# Nanobody design against a Syntrophales thioredoxin-like fold domain-containing protein

Target sequence: MSKNSVKQVMIDNRQIGIVGLETAIEKAKTVCAKSSESEISSYLLGAVSDQNYIPSSAAAAYGKALLREYKIALNLPVDPETQNGLTILVLGMGCARCDQLQSDVRDVLSEMQIAADIRHVTDIREISHFGILGAPALVINNKVVAVGEIPPKSLIRRWITDACGIYF

Starting nanobody (the binder), numbered sequentially rather than by an antibody scheme: QVKLEESGGGLVQAGRSLRLSCAASEHPSSRTVLGWFRQAPGKERESVAVIRWGLGATSYADSVKGRFTISRDNAKKTLYLQMNSLKPEDTAVYYCAAKESEDREFKSWGQGTQVTVSS

Predicted complex (target, then binder):
Amino acid sequence: MSKNSVKQVMIDNRQIGIVGLETAIEKAKTVCAKSSESEISSYLLGAVSDQNYIPSSAAAAYGKALLREYKIALNLPVDPETQNGLTILVLGMGCARCDQLQSDVRDVLSEMQIAADIRHVTDIREISHFGILGAPALVINNKVVAVGEIPPKSLIRRWITDACGIYF
Amino acid sequence: QVKLEESGGGLVQAGRSLRLSCAASEHPSSRTVLGWFRQAPGKERESVAVIRWGLGATSYADSVKGRFTISRDNAKKTLYLQMNSLKPEDTAVYYCAAKESEDREFKSWGQGTQVTVSS
């Protein structure tokens, strides 16, 4: 019954609202019962294209994200690195401190046994989108948590715990 | 509304192991957090362990770290608690509960399963 429902989906580290995705997934459960992943991805793209603008340059990223939502809905195995509400960005133009921050975040994720995608954003235009005046910067779930310094690993762990909702 | 049903409780000798299961009536979303809680007679209910369904990220109470392991089977829509090296103080009714990651409170609760650890 959710023809006009909007589901927020993470695509290339951007949260995008997809109109009609739940209905498309329900239909795909029968239409694509024996289909390959690429066929399911293509079906879902087509099924939502009427109500969503999908740039041709981003079609592959959209298809991957929609397939992931399909797999979740069917209780199928999903890549642990799926963006299921945890997004981690390191912003900065490739300096040694940016590399150290990435390494520290990876260490914390490994200690927590979390498989999550860390993206290092080096493009000045993309960095300016966050309105920061320093490097490196750490962004977790679109919230800037540190600018211009490398925070202690204990704070990084706390921010990741909070972002995952696994506090008591 | 997600329904949760615990199983696997019983009487067990100290030092032994039990595994609890919690079946969910619906597929948890990737952002759902499920957890185990326990309540001993005359005590407040306390958190034992929680897991973020999609990511598999976990958190444990200090009193159970190293002895208890929370896990899930996505295909079976089932949450588990492996309880090793059980102690008499682990005696309690164990509850399965669920919330969305952005919520503060667990809002879906099972009926509970009794675990009794004899010395």

All structures and binding outcomes here are computed, not measured.

## Variant 1

Binder R52 in CDR2 hydrogen-bonds to the backbone of target N84 and C164. In CDR3, K99 bonds to the target's G165 backbone, while E100 has no lasting contact. What do R52->S, K99->R and E100->D do?

Prediction: They destabilize the complex, leaving no reliable pose. Serine may be too short to replace arginine's bonds, and arginine may fit differently from lysine. The starting design stays.

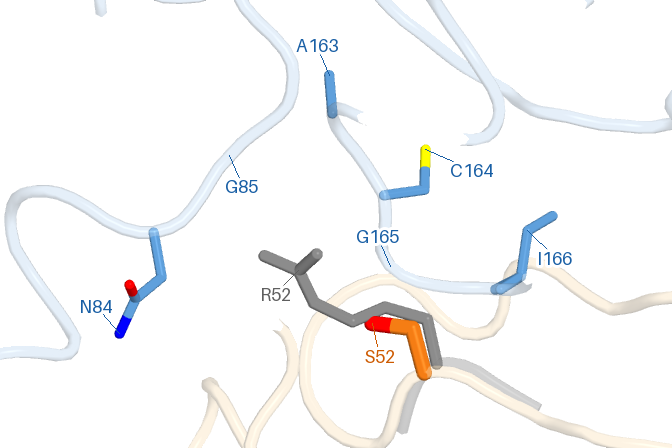
R52->S near target N84 and C164, with the old side chain gray, the new one orange and target residues blue. Dashes in these pictures mark polar contacts in a single prediction; only those that persist from model to model count as bonds in the text.

## Variant 2

Besides binder R52, with its backbone bonds, consider D103, which grazes target Y167, and T32 (CDR1) and E100, which lack steady contacts. How do T32->S, R52->N, E100->N and D103->S fare?

Prediction: A gain, and all four substitutions are carried forward. Only N52 contacts the target steadily, packing on C164 and bonding to its backbone. A compact amide apparently suffices without the bond to target N84, though the credit cannot be divided.

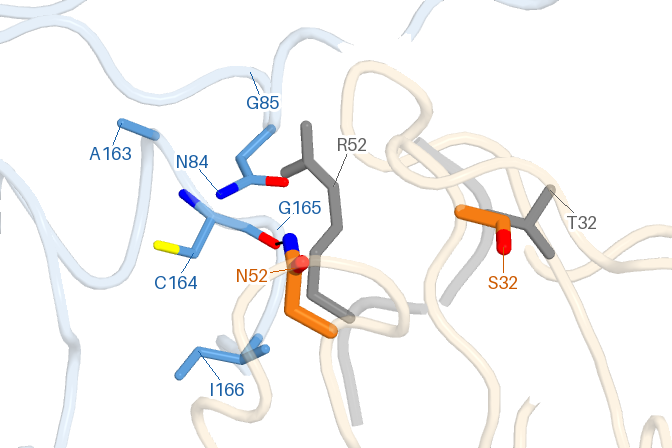
R52->N and T32->S, with target N84 and C164.

## Variant 3

Binder R31 rests on target G85, N52 bonds to target C164, S101 brushes target C164 and G165, and G54 has no stable contact. What follows from R31->S, N52->D, G54->S and S101->R?

Prediction: A large loss against variant 2, with no dependable pose. Aspartate cannot donate a hydrogen bond as asparagine does, which may contribute.

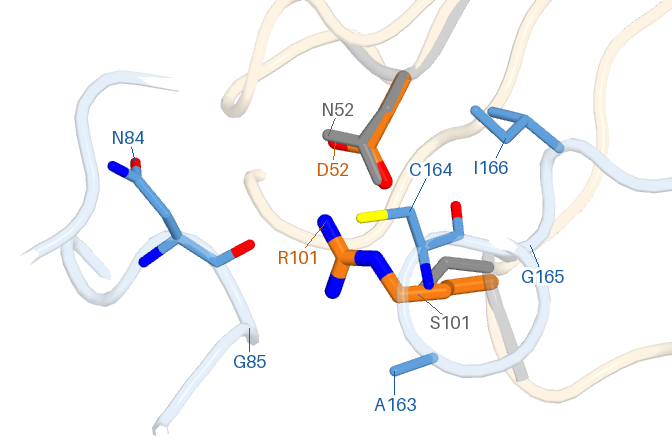
S101->R and N52->D on the earlier pose, near target C164 and G165.

## Variant 4

Binder R31 touches target G85 and N52 touches target C164, whereas G54 and S103 hold no contacts. What is the effect of R31->K, N52->R, G54->N and S103->R?

Prediction: The variant is inferior by the score. R52 and N54 both bond to the target's N84 backbone, and R52 keeps the C164 bond, but K31 loses contact. The added bonds may not offset that loss.

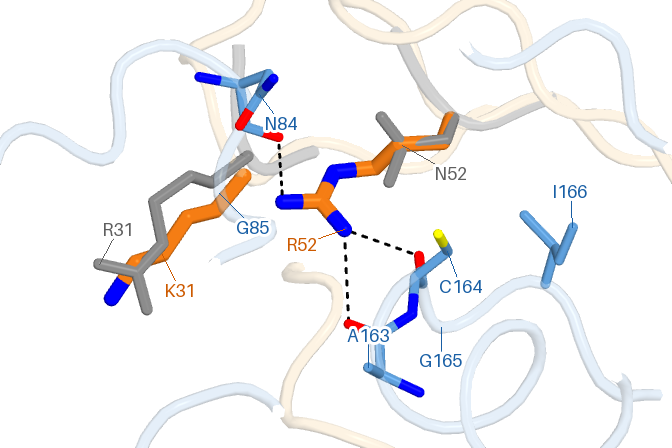
N52->R and R31->K near target N84, G85 and C164, with the old binder laid onto the new pose.

## Variant 5

Binder V50 packs against target I166 and F168, L55 against target N84 and L86, and R31 against target G85. R104 skims target Y167. How does the complex respond to R31->K, V50->A, L55->Y and R104->L?

Prediction: It is strongly destabilized, and its pose becomes uncertain. Alanine may leave a hydrophobic gap, while tyrosine may crowd the space leucine fills.

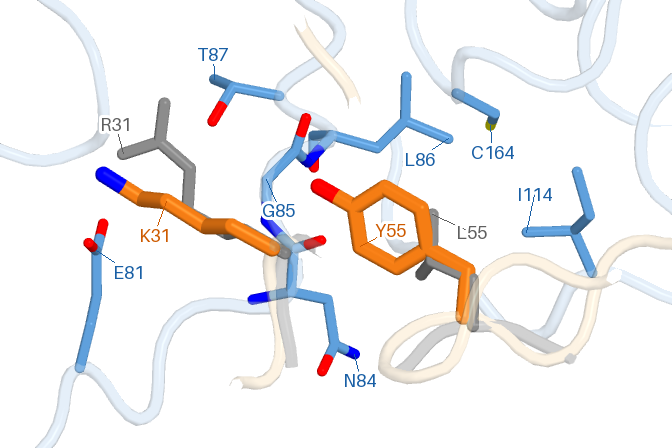
L55->Y and R31->K on the earlier pose, near target N84, G85 and L86.

## Variant 6

Binder V50 meets target I166 and F168. T58, S101 and R104 only graze the target, along C164 to Y167. What happens with V50->L, T58->L, S101->P and R104->L?

Prediction: The variant is far inferior by the score, without a trustworthy pose. Proline could distort CDR3, but the contacts identify no single cause.

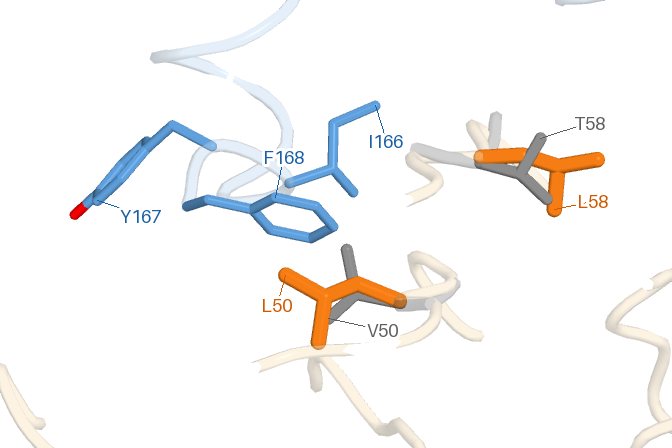
V50->L and T58->L on the earlier pose, beside target I166 to F168.

## Variant 7

Binder S59 and K99 hydrogen-bond to the target backbone at I166 and G165, respectively. S103 has no steady partner, and R104 brushes target Y167. Where do S59->A, K99->G, S103->Y and R104->K lead?

Prediction: To a large loss, with no convincing pose. Alanine and glycine have no side-chain donors, so the missing backbone bonds are a plausible cause.

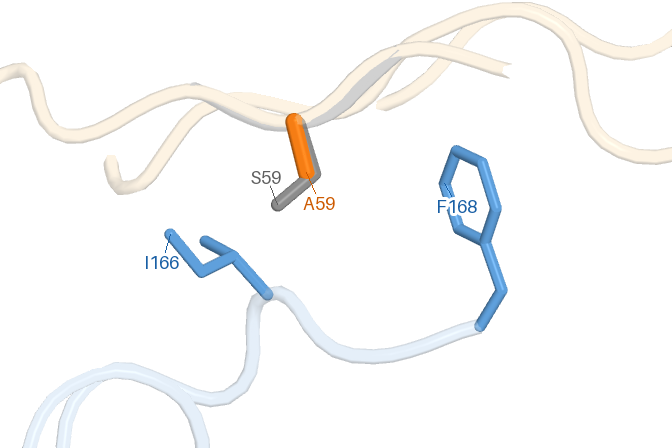
S59->A on the earlier pose, beside target I166 and F168.

## Variant 8

Binder S30 bonds to the target's Q83 backbone, R31 lies against target G85, and R104 grazes target Y167. What do S30->D, R31->Y and R104->Y yield?

Prediction: They greatly destabilize the complex, and no reliable pose emerges. Aspartate lacks serine's hydroxyl donor, and removing both arginines makes the binder more negative near an acidic target loop. Either could matter.

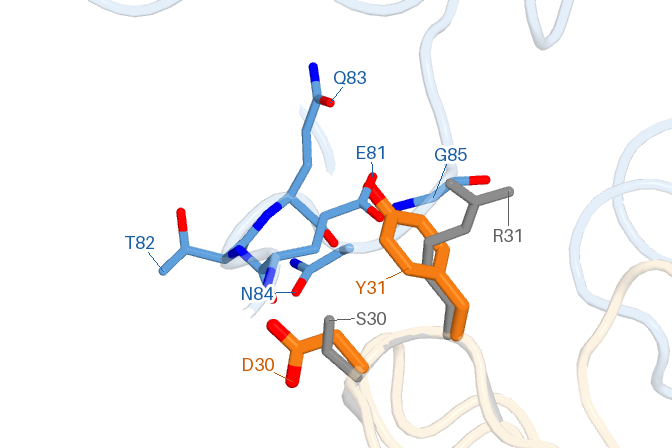
R31->Y and S30->D on the earlier pose, beside target E81 to G85.

## Variant 9

Binder N52 and S59 bond to the target backbone at C164 and I166. L55 packs on target N84 and L86, and S101 skims target C164 and G165. How do N52->F, L55->S, S59->T and S101->W compare?

Prediction: A loss, in a different pose. F52 packs on target M112 and I114, and W101 on target I114 and C164. S55 bonds to the target's M112 backbone, and T59 to target T161. These contacts seem not to repay the original backbone bonds.

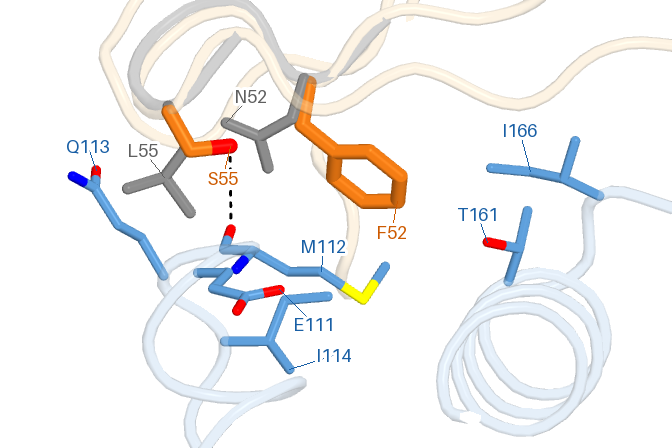
L55->S and N52->F near target M112 to I114, with the old binder laid onto the new pose.

## Variant 10

Binder V50 sits against target I166 and F168, N52 bonds to target C164, S101 touches the target lightly, and G54 has no lasting contact. What comes of V50->L, N52->V, G54->Q and S101->Q?

Prediction: The variant is inferior by the score. L50 keeps valine's partners, Q54 only grazes the target, and Q101 bonds to the backbone of target G85 and A163. However, V52 cannot hydrogen-bond through its side chain, and binder V33 leaves target G165, which may outweigh the new bonds.

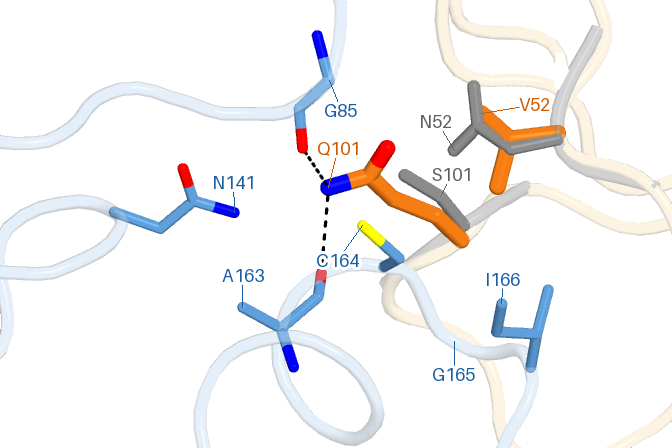
S101->Q and N52->V near target G85, A163 and C164, with the old binder laid onto the new pose.

## Variant 11

Binder V33, V50, N52 and S59 line the target's C164 to F168 stretch, the valines packing and the others hydrogen-bonding. What results from V33->T, V50->F, N52->L and S59->Y?

Prediction: A large loss, with the pose left uncertain. Leucine removes a donor, and the aromatic rings may be too bulky here.

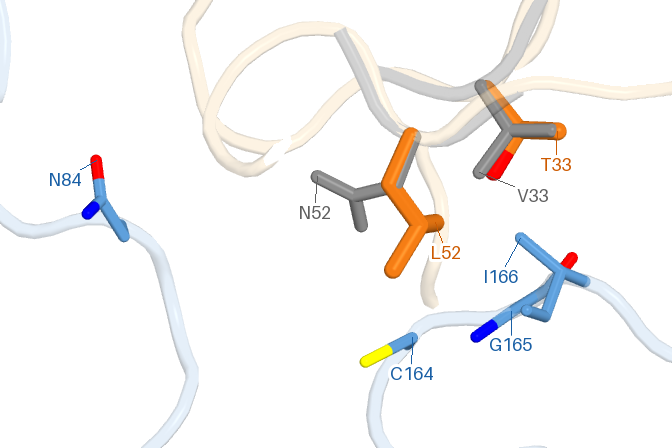
N52->L and V33->T on the earlier pose, near target C164 and G165.

## Variant 12

Binder V33 packs on target G165, K99 bonds to its backbone, and S101 brushes it. S30 bonds to target Q83. What do S30->D, V33->G, K99->L and S101->G do?

Prediction: They sharply destabilize the complex, leaving no credible pose. The hold on target G165 is probably lost, and the glycines may loosen the loops. Variant 2 remains the best design so far.

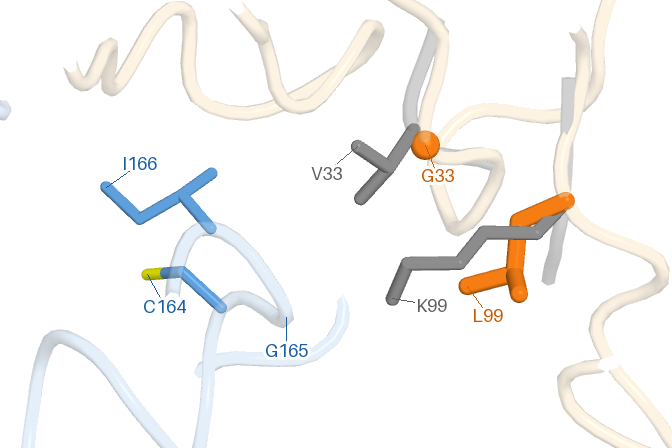
V33->G and K99->L on the earlier pose, around target G165.

## Variant 13

Binder R31 rests on target G85, S101 skims target C164 and G165, and F106 has no steady contact. How do R31->I, S101->I and F106->W fare?

Prediction: A large gain, and all three are carried forward. The pose shifts: I31 packs on target strand residues Q8, V9, M10 and Q15, I101 packs on target G85 and C164, and W106 still has no steady contact. Binder S30 releases target Q83. Binder E26 gains a hydrogen bond to target S5 and a salt bridge to target K7, though it nears the like-charged target E22. Burying the hydrophobic isoleucines plausibly supports this broader interface, but neither is tested alone.

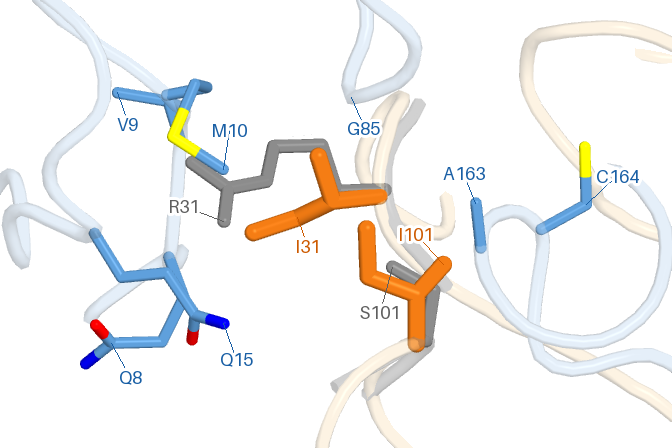
R31->I and S101->I with target Q8 to M10, Q15, G85 and C164, the old binder laid onto the new pose.

## Variant 14

Binder V50 packs on target I166 and F168, S59 bonds to the target's I166 backbone, and E102 bonds to target Q15. S103 has no steady partner. What follows from V50->Y, S59->V, E102->Y and S103->D?

Prediction: The variant is far inferior to variant 13 by the score, with no dependable pose. Valine lacks serine's hydroxyl, and the tyrosines may fit poorly.

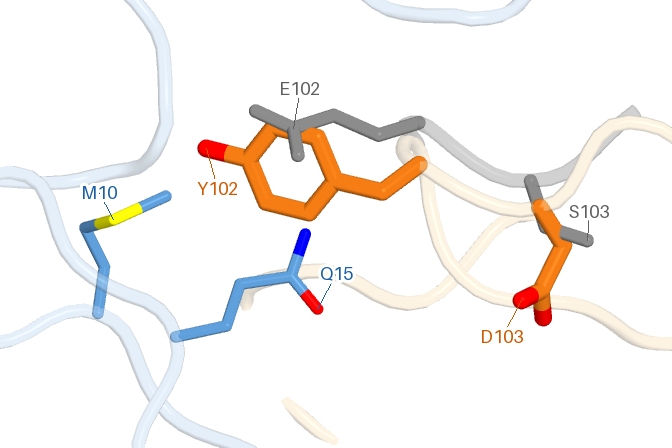
E102->Y and S103->D on the earlier pose, near target M10 and Q15.

## Variant 15

Binder S30 now hydrogen-bonds to target R68 and E69, I31 packs on the target's strands, and E102 bonds to target Q15. What happens with S30->K, I31->F and E102->G?

Prediction: A large loss. The pose shifts, with K30 bonding to target N84 and F31 packing on target N84 and G85. G102 makes no lasting contact, and binder E26 loses target S5 and K7. Hydrophobicity alone seems insufficient at position 31, so shape may matter.

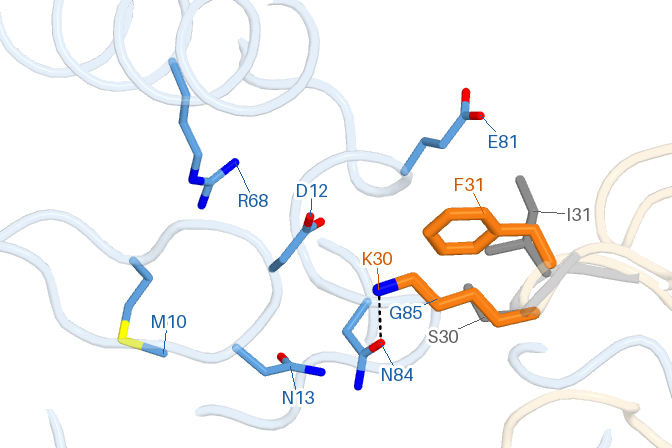
I31->F and S30->K, with target M10, R68, N84 and G85.

## Variant 16

Binder H27 hydrogen-bonds to target K7, E22, E26 and K29 and packs on target A73. Binder V50, L55 and A57 pack on target residues including I166, L86 and I114, respectively. How does the complex take H27->Y, V50->I, L55->G and A57->G?

Prediction: It is greatly destabilized and has no reliable pose. Tyrosine may not fit histidine's polar network, and the glycines strip packing surface from CDR2.

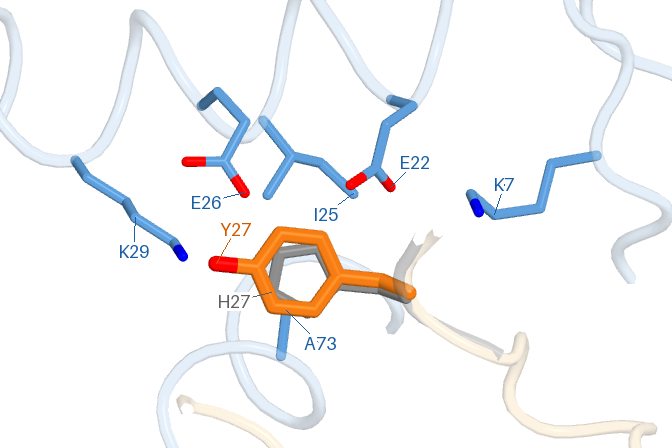
H27->Y on the earlier pose, among target K7, E22, E26 and K29.

## Variant 17

Binder I31 lies against the target's strands, E102 bonds to target Q15, and W106 holds no contact. What do I31->N, E102->D and W106->Y yield?

Prediction: The variant is far inferior by the score. In a shifted pose, N31 merely brushes target Q83 and N84, D102 and Y106 lack steady contacts, and binder E26 again loses target S5 and K7. Asparagine is probably too polar for the strand patch, and aspartate may be too short to reach target Q15.

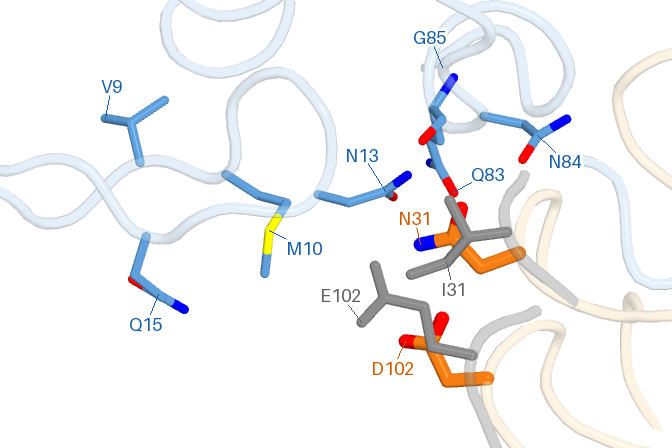
I31->N and E102->D, with target M10, Q15, Q83 and N84.

## Variant 18

Binder H27 bonds to the target helix around E22, I31 packs around target M10, and N52 and E102 bond to target C164 and Q15. What is the effect of H27->N, I31->V, N52->I and E102->S?

Prediction: A large loss, with no convincing pose. Shorter side chains may fall short of their partners, and isoleucine cannot supply asparagine's bond.

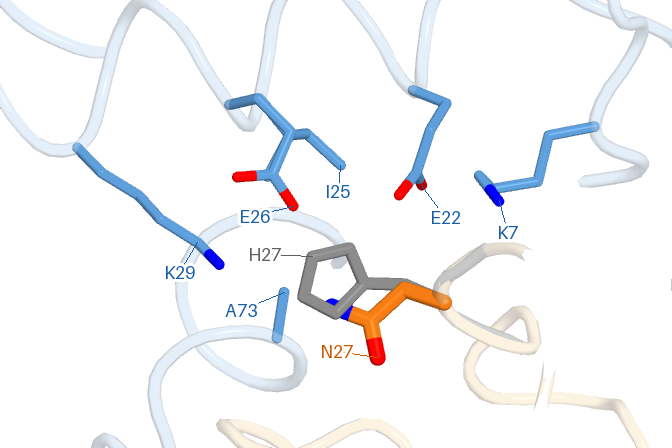
H27->N on the earlier pose, near target E22, E26 and K29.

## The final design

Variant 13 is the best overall. It carries R31->I, T32->S, R52->N, E100->N, S101->I, D103->S and F106->W, has a confidently modelled interface, and is predicted to stabilize the complex greatly relative to the start.

Final sequence: QVKLEESGGGLVQAGRSLRLSCAASEHPSSISVLGWFRQAPGKERESVAVINWGLGATSYADSVKGRFTISRDNAKKTLYLQMNSLKPEDTAVYYCAAKNIESREWKSWGQGTQVTVSS

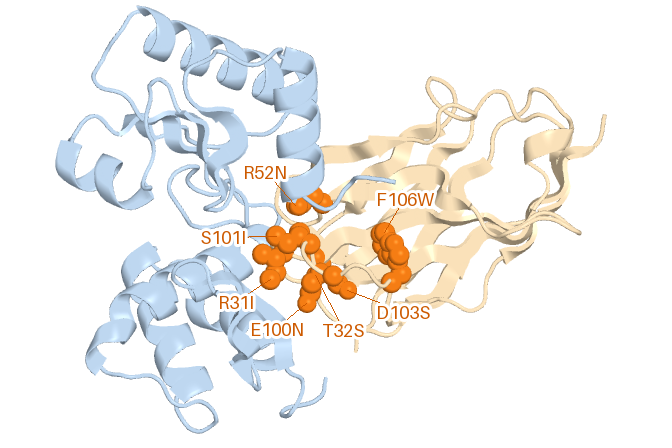
The final complex, with the target pale blue, the binder pale orange and side chains that differ from the start as orange spheres.

## What this target wants

Along target C164 to F168, the predictions favor hydrogen-bond donors facing the backbone: binder N52, S59 and K99. Modest hydrophobic side chains surround them, with V33 on target G165, V50 on target I166 and F168, and I101 on target G85 and C164. Binder L55 and A57 cover target L86 and I114.

On the target's strands, they favor a branched aliphatic I31 and a long polar E102 reaching target Q15. Nearby, binder E26 pairs with target K7, H27 bonds to the helix around target E22, and a small polar S30 meets target R68 and E69. The binder's framework adds a K77 salt bridge to target E22 and E26, and bonds from D73 and N74 to target N75.

The predictions argue against removing the donors, placing aromatics at binder position 50, turning packing residues into glycine, or replacing I31 and E102. Because every variant combines substitutions, these preferences are inferences rather than isolated effects.